Mutations in an antibody Fv against ThiS

The surface covered by this antibody Fv was a stretch of β-sheet, its bordering loops and the C-terminal tail of ThiS, a thiamine biosynthesis protein from Gammaproteobacteria. Every structure and every effect on binding described here came from computation, not from experiment.

Target sequence: MNIFLNGQKIDTKSQTLKDLLLEQSFDIKCIATAINSDFMPRKAYETKVLEENMHIEVVSPMQRG

Starting design: VH: QVQLVQSGAEVKKPGASVKVSCKAFGYAFLLYAIHWVRQAPGQGLEWVGWIQPVFDQTNYAQKFQGRVTMTRDTSISTAYMELSRLRSDDTAVYYCARVFRVGRRNLGLAYWGQGTMVTVSS VL: DIQMTQSPSSVSASVGDRVTIACRASQSISNYLNWYQQRPGKAPQLLIYAASSLYSGVPSRFSGSGSGTDFTLTINSLQPEDFATYYCQQNYGSSSTFGGGTKLEIK

The two are predicted to dock like this:
Amino acid sequence: MNIFLNGQKIDTKSQTLKDLLLEQSFDIKCIATAINSDFMPRKAYETKVLEENMHIEVVSPMQRG
Amino acid sequence: QVQLVQSGAEVKKPGASVKVSCKAFGYAFLLYAIHWVRQAPGQGLEWVGWIQPVFDQTNYAQKFQGRVTMTRDTSISTAYMELSRLRSDDTAVYYCARVFRVGRRNLGLAYWGQGTMVTVSS
Amino acid sequence: DIQMTQSPSSVSASVGDRVTIACRASQSISNYLNWYQQRPGKAPQLLIYAASSLYSGVPSRFSGSGSGTDFTLTINSLQPEDFATYYCQQNYGSSSTFGGGTKLEIK
């Protein structure tokens, strides 16, 4: 399915938010996420089902301004 | 629509503190850094610092270390900048601004609040 | 903090002219350089990001170039609305800094 990760179109076979984040090599203990501008708490990662054309934003602690 | 709405103008005496608010609308507030930038009358832009709301991570310009504190209230999508021990040369318009991002890279400051005039006079 | 030096501090030009504005960083900042326009009484507006990329809705007469320490904003065929103050800004380090600004005035 196709989703948008930080504005980039991604073709993924992942079914859940957690699986996508692991596929993309994020350290899920150190990031924050939102789907379609709604904040996703870490506890929801495992159960949040991906849908076609979701807009997913992921951030890590900042090094640059 | 991304929008940043700031608190109203403030008049302060030297030695006081001021706290300016910046309420965010139309985006995932927690996931975007807010920068604070000031401009004294007739002068250029001066970067004060940034806050990343989700991590409560801050960085301040060296000039303001020890006098500025940036905070946020995530329940009302609002960032704050507090400047203490005010002096007359702190008189300026204070802006909040949000980065825009492509991929994982923060780029320019694409969204600006309307500015808050802070006047420090004896 | 990384110092940003803009030149000139002001420039007089006519509608239709080509203007260049320079910005120099005290150390290499790769392409982490942004340009802003500020009209009197208004908040700044982003023009150029990543040294040379045009922000959405910005007219194509604006262009940016450079990498490392030396950067240029060019305005081709000046329009009446371009008479404003221009600032460069680095976002390379964990801190950010603005250049001192360049005021573009009508001749």

Binder residues are marked HC (heavy chain) or LC (light chain) and numbered sequentially along each chain. At the start, CDR-H1 lay across the target's strands, with HC L31 against target A32, T33, A34, E57 and V59. CDR-H2 reached from target A32 and F39 to M62, CDR-H3 met F26, E57 and S60, and the LC touched the tail at R64 and G65. Each design was made from the best one so far, called the baseline, and compared with it.

The first design combined HC G103P in CDR-H3 with LC S94T in CDR-L3. The glycine had grazed target N6, and the serine had brushed target Q63, R64 and G65. Introduced into the baseline, the pair produced a predicted loss in binding. The proline rested on target L5 and N6 and the threonine on Q63. Proline may have constrained the loop unfavorably, but the two effects were not separated.

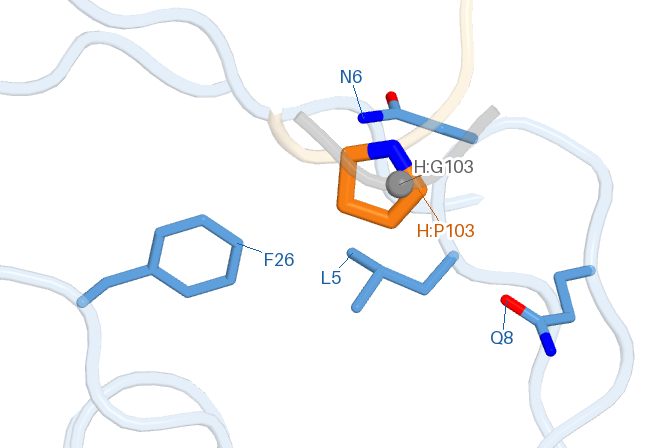
HC G103P near target L5, N6, Q8 and F26, with the old binder laid onto the new pose (old side chain gray, new one orange, target residues blue). In every panel, a dashed line is a polar contact in that particular model; some don't hold up in repeat predictions, and the text doesn't count them.

HC Q52L changed a CDR-H2 glutamine that lay against target M62. In summary, it was a predicted improvement, and it became the baseline. The leucine kept target M62 and added V59, probably suiting these nonpolar side chains better than an amide had. CDR-H3 also adjusted: HC G103 gained backbone hydrogen bonding to target N6, HC R104 bonded to the backbone of target Q24, and HC R101 traded its salt bridge with target E57 for contact with V59.

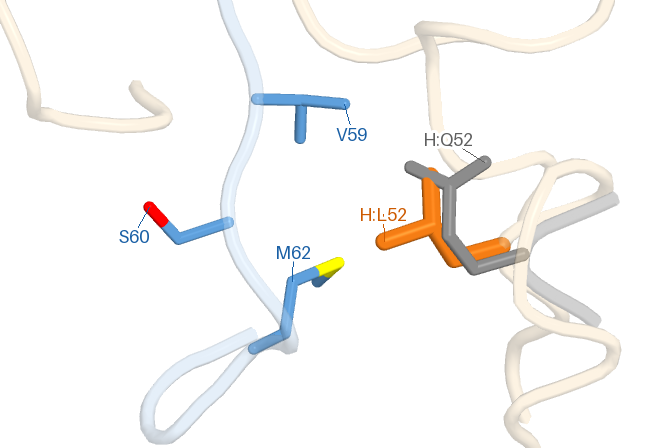
HC Q52L beside target V59, S60 and M62.

HC F55Q/G103Y replaced the CDR-H2 phenylalanine covering target I31, A32, V59, S60 and P61, along with the glycine bonded to target N6. The outcome was a large loss of predicted binding. The complex could not be modelled reliably, so the new contacts were unknown. Either removing a ring from a largely nonpolar patch or crowding the glycine's position could have been responsible.

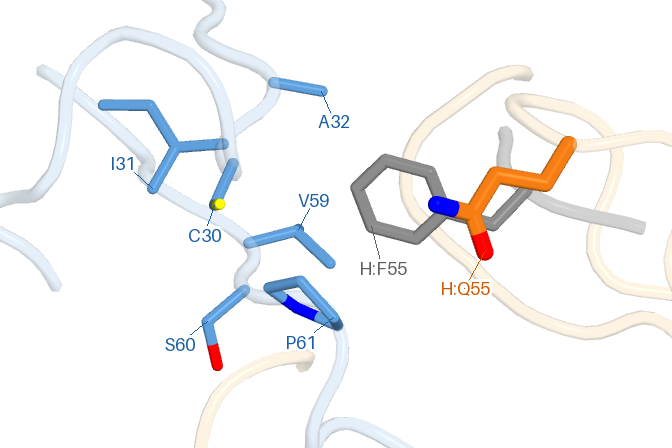
HC F55Q with target C30, I31, A32, V59, S60 and P61.

HC R101P with LC S94G altered the CDR-H3 arginine resting on target V59 and the serine skimming the target's tail. Added to the baseline, they lowered predicted binding. The proline had no lasting target contact, the glycine only brushed target Q63 and R64, and the backbone-to-backbone hydrogen bond between HC G103 and target N6 disappeared. This suggested a distorted CDR-H3, though the LC mutation could also have contributed.

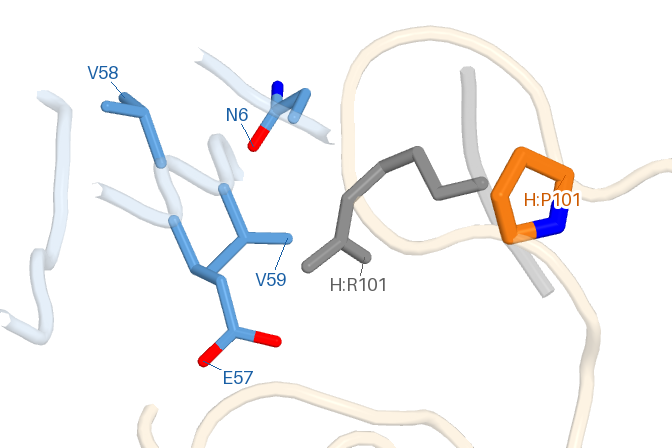
HC R101P near target N6, E57, V58 and V59.

HC F55L, made alone, put a smaller hydrophobic residue in place of the ring spanning target I31, A32 and V59 to P61. In short, the prediction was a severe setback. No dependable binding arrangement emerged. Hydrophobicity alone seemed insufficient here, and the patch probably needed the broad, flat face of the ring.

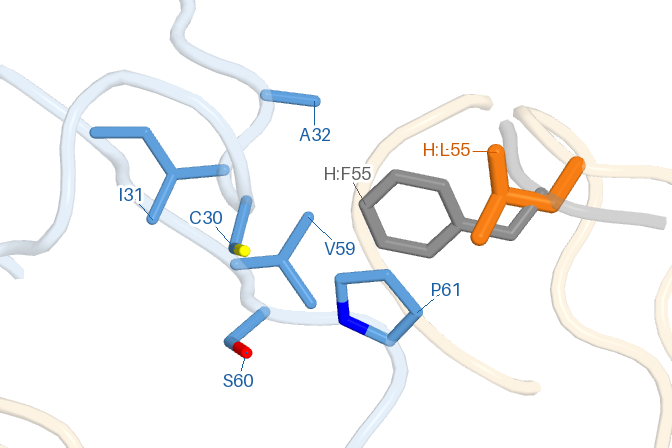
HC F55L with target C30 to A32 and V59 to P61.

HC Q57E placed a charge on a CDR-H2 residue that touched target P61 and M62 and hydrogen-bonded to the M62 backbone. The outcome was no real change in predicted binding, and the baseline stayed. The glutamate gave up those contacts for a salt bridge with target R64, while HC W50 shifted from target M62 to R64 and G65. One hold on the tail apparently replaced another of similar worth.

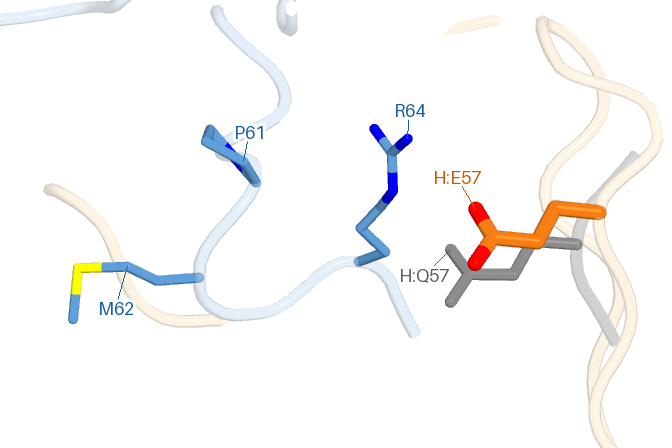
HC Q57E beside target P61, M62 and R64.

HC L31M lengthened the CDR-H1 side chain lying on target T33, A34, E57 and V59. Introduced into the baseline, it produced no net change in computed binding and was not kept. The methionine also reached target A32 and V58, while HC R101 lost target V59. The wider reach may have been offset by the cost of ordering a more flexible side chain.

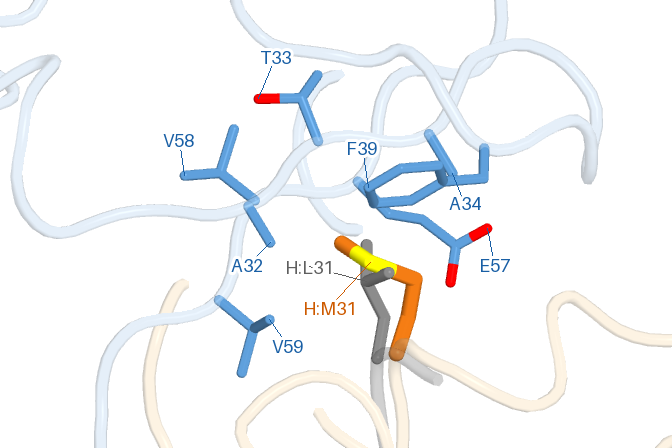
HC L31M against target A32 to A34, F39 and E57 to V59.

HC F55M/Q57L exchanged both the ring on target I31, A32 and V59 to P61 and the glutamine bonded to the target M62 backbone. Overall, it was a major predicted setback. The binder could not be placed with confidence. This fitted the earlier replacements of HC F55, although leucine's inability to form the glutamine's hydrogen bond may have added to the loss.

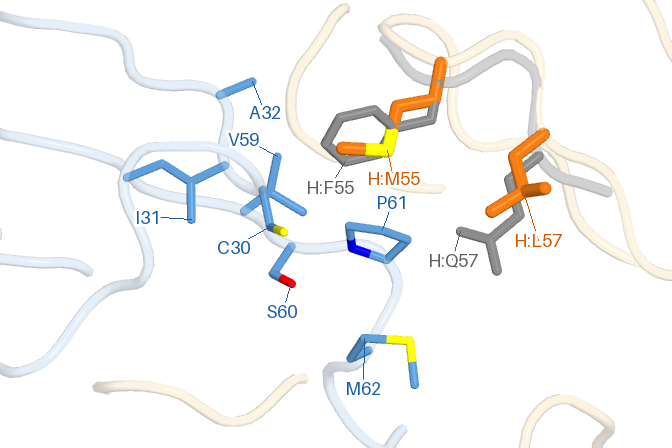
HC F55M/Q57L with target C30 to A32 and V59 to M62.

HC R101P was then made alone, again removing the arginine that leaned on target V59. The outcome was a loss of predicted binding. The proline found no stable partner, and although HC V102 gained contact with target N6 and E57, the hydrogen bonds from HC G103 to target N6 and from HC R104 to target Q24 were lost. Proline was thus unfavorable by itself, probably because it reshaped the loop.

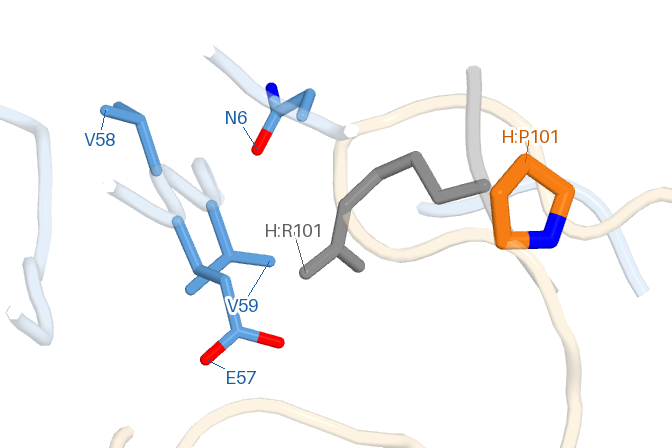
HC R101P with target N6 and E57 to V59.

HC N106D changed a CDR-H3 asparagine in only marginal contact with target M62, R64 and G65. Placed in the baseline, it produced a predicted gain in binding and was carried forward. The aspartate held no persistent target contact. HC R101 gained target N6, while HC A33 and HC L52 lost target M62 and HC H35 lost target G65. These contacts did not explain the gain, though longer-range attraction to target R64 was one possibility.

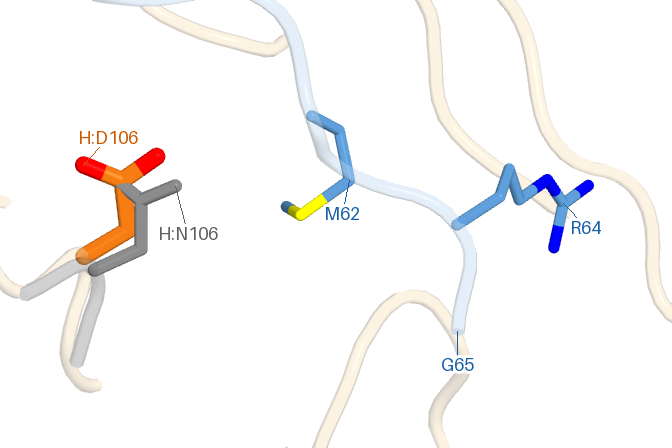
HC N106D near target M62, R64 and G65.

LC Y55Q replaced a CDR-L2 tyrosine that had no regular contact with the target. In summary, it was predicted to be neutral, and the tyrosine stayed. The glutamine was also clear of the target, which probably explained the lack of effect.

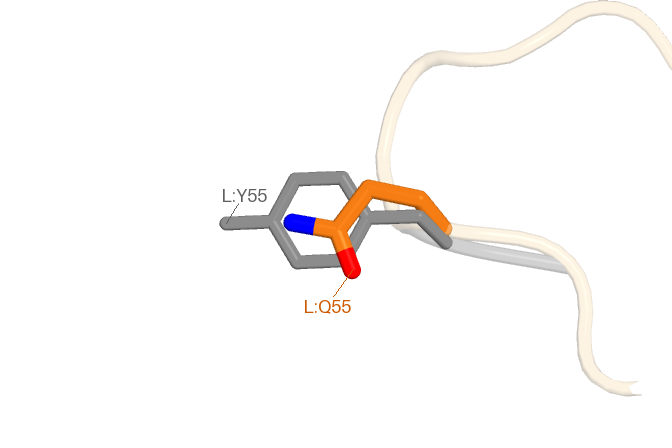
LC Y55Q, with no target residue close enough to be drawn.

HC V99I enlarged a residue at the base of CDR-H3 that did not engage the target. The outcome was essentially unchanged predicted binding, so the baseline stood. The isoleucine did not reach the target either, and its extra carbon seemed simply to be tolerated.

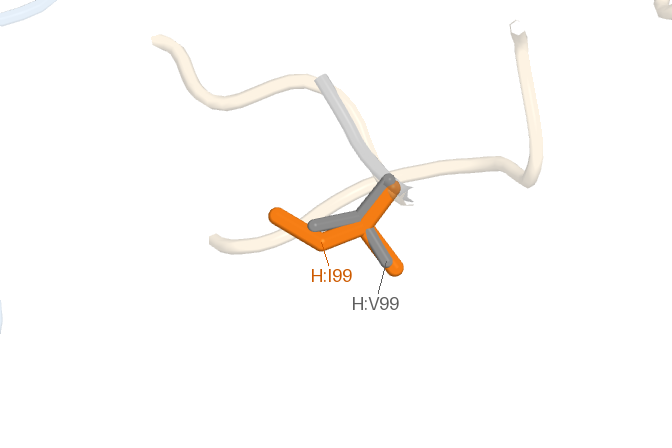
HC V99I, with no target residue near enough to show.

HC N59R put a long, positive side chain at a CDR-H2 position without a consistent target partner. Introduced into the baseline, it made no net difference to modelled binding and was not retained. The arginine only skimmed target M62, Q63 and R64, probably too loosely to matter.

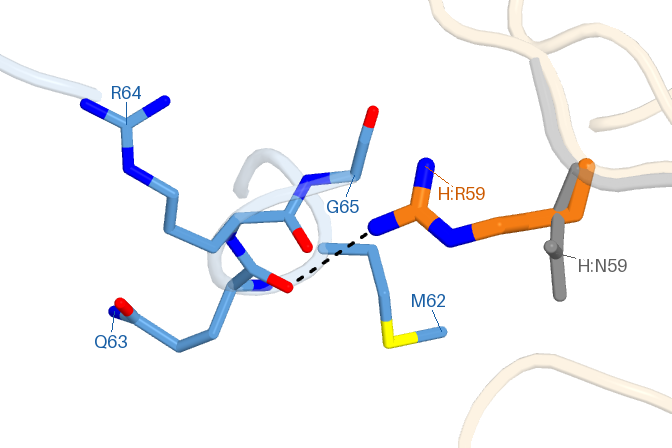
HC N59R near target M62, Q63, R64 and G65.

HC V54Y was paired with LC N31D. The CDR-H2 valine sat on target A32, while the CDR-L1 asparagine had no lasting target contact. Taken together, they were a predicted improvement, and both entered the baseline. The tyrosine covered target A32 and F39, HC F55 gained target C30, and the aspartate remained off the interface. Aromatic packing against target F39 was the likeliest explanation, but neither mutation was made alone.

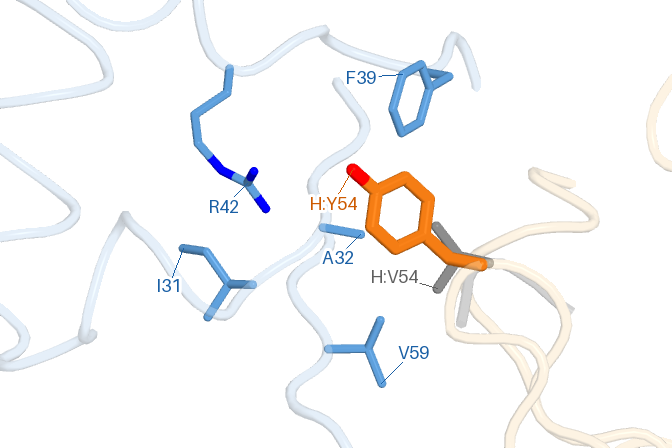
HC V54Y among target I31, A32, F39, R42 and V59.

HC L30H/Y32R changed the CDR-H1 leucine on target F39 and the tyrosine that lay against target E57 and hydrogen-bonded to it. The outcome was a large drop in predicted binding. The histidine still met target F39 and the arginine formed a salt bridge with E57, but HC A28 lost target S37, and HC R101 lost target N6 and V59. Poorer nonpolar packing or repulsion between the two HC arginines may have outweighed the salt bridge.

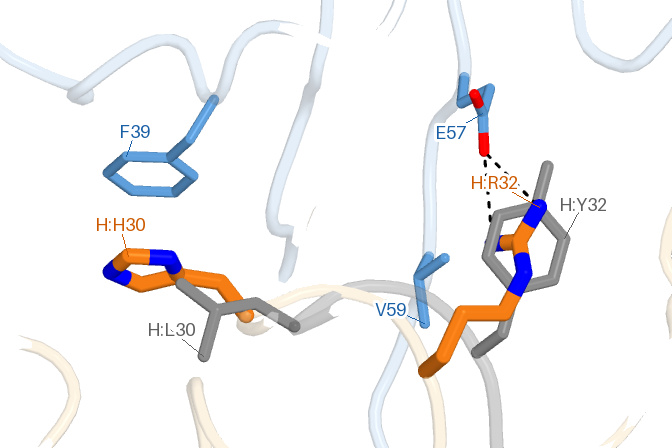
HC L30H/Y32R with target F39, E57 and V59.

HC Y54M replaced the newly acquired tyrosine on target A32 and F39. Made in the baseline, it produced a loss in predicted binding. The methionine touched the same residues, but HC F55 lost target C30 and HC Q57 lost target P61. The rigid ring probably seated CDR-H2 better, which supported a role for the tyrosine in the earlier gain without ruling out LC N31D.

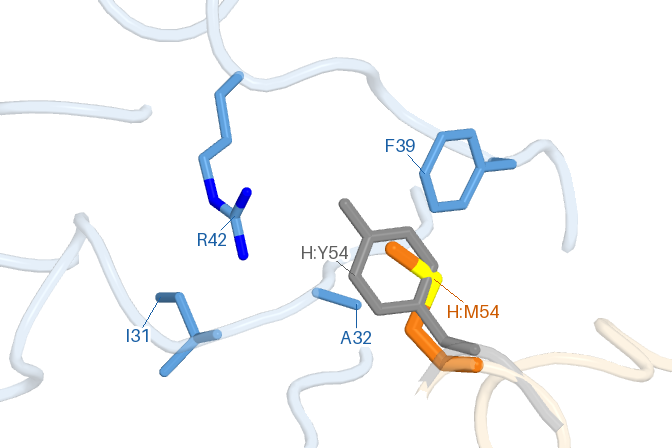
HC Y54M beside target I31, A32, F39 and R42.

HC L31M was repeated on the current baseline, where the leucine touched target A32, T33, A34, F39, E57 and V59. In short, it was a large predicted setback. The methionine kept all of these and added target V58, so the contacts did not account for the result. Since the same mutation had been neutral earlier, the intervening mutations may have left less room for a longer side chain.

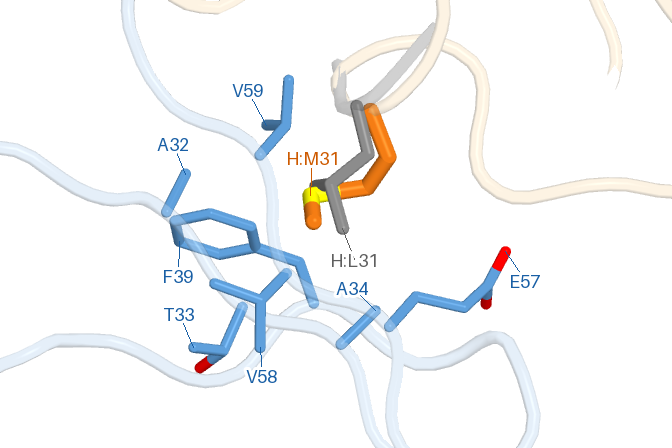
HC L31M among target A32 to A34, F39 and E57 to V59.

LC G93R added a side chain to a CDR-L3 position that had lightly touched target M62. The outcome was no real change in predicted binding, and the glycine stayed. The arginine rested on target G65, where the end of the chain was probably too mobile to offer much.

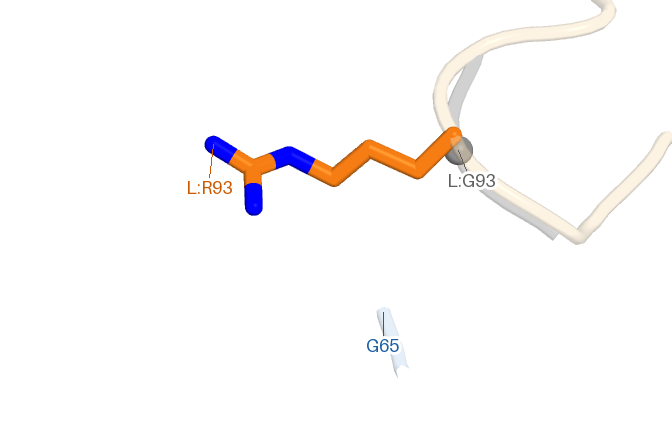
LC G93R beside target G65.

The best design overall carried HC Q52L/V54Y/N106D and LC N31D. It was predicted to bind far better than the starting design, and its interface was modelled with confidence.

Final design: VH: QVQLVQSGAEVKKPGASVKVSCKAFGYAFLLYAIHWVRQAPGQGLEWVGWILPYFDQTNYAQKFQGRVTMTRDTSISTAYMELSRLRSDDTAVYYCARVFRVGRRDLGLAYWGQGTMVTVSS VL: DIQMTQSPSSVSASVGDRVTIACRASQSISDYLNWYQQRPGKAPQLLIYAASSLYSGVPSRFSGSGSGTDFTLTINSLQPEDFATYYCQQNYGSSSTFGGGTKLEIK

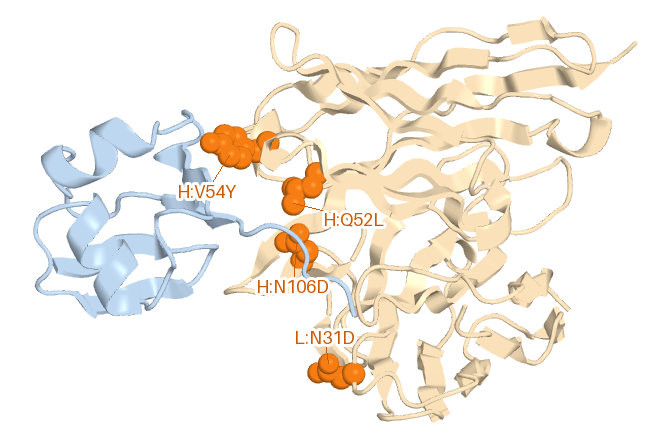
The whole final complex, with the target pale blue, the binder pale orange and the side chains that differ from the start as orange spheres.

The predictions favored a mostly nonpolar HC surface over target A32, F39 and V59. Its core was leucine at HC 31 across the strands, leucine at HC 52 on target V59, tyrosine at HC 54 against target A32 and F39, and phenylalanine at HC 55 between target C30, I31 and V59 to P61. HC L30 also covered target F39. Hydrogen bonds surrounded this core, from HC Y32 to target E57, HC Q57 to the target M62 backbone, HC G103 to target N6, and HC R104 to the target Q24 backbone. Aspartate was preferred to asparagine at HC 106, for reasons the contacts left open.

The predictions argued against removing the ring at HC 55 or HC 54, against proline at HC 101, and against methionine at HC 31 once the other mutations were in place. Replacements of HC G103 and the polar pair HC L30H/Y32R also fared poorly, though these were seen only in combinations. New contacts with the tip of the target's tail brought no predicted benefit, and an added contact or salt bridge was not in itself a sign of a better design.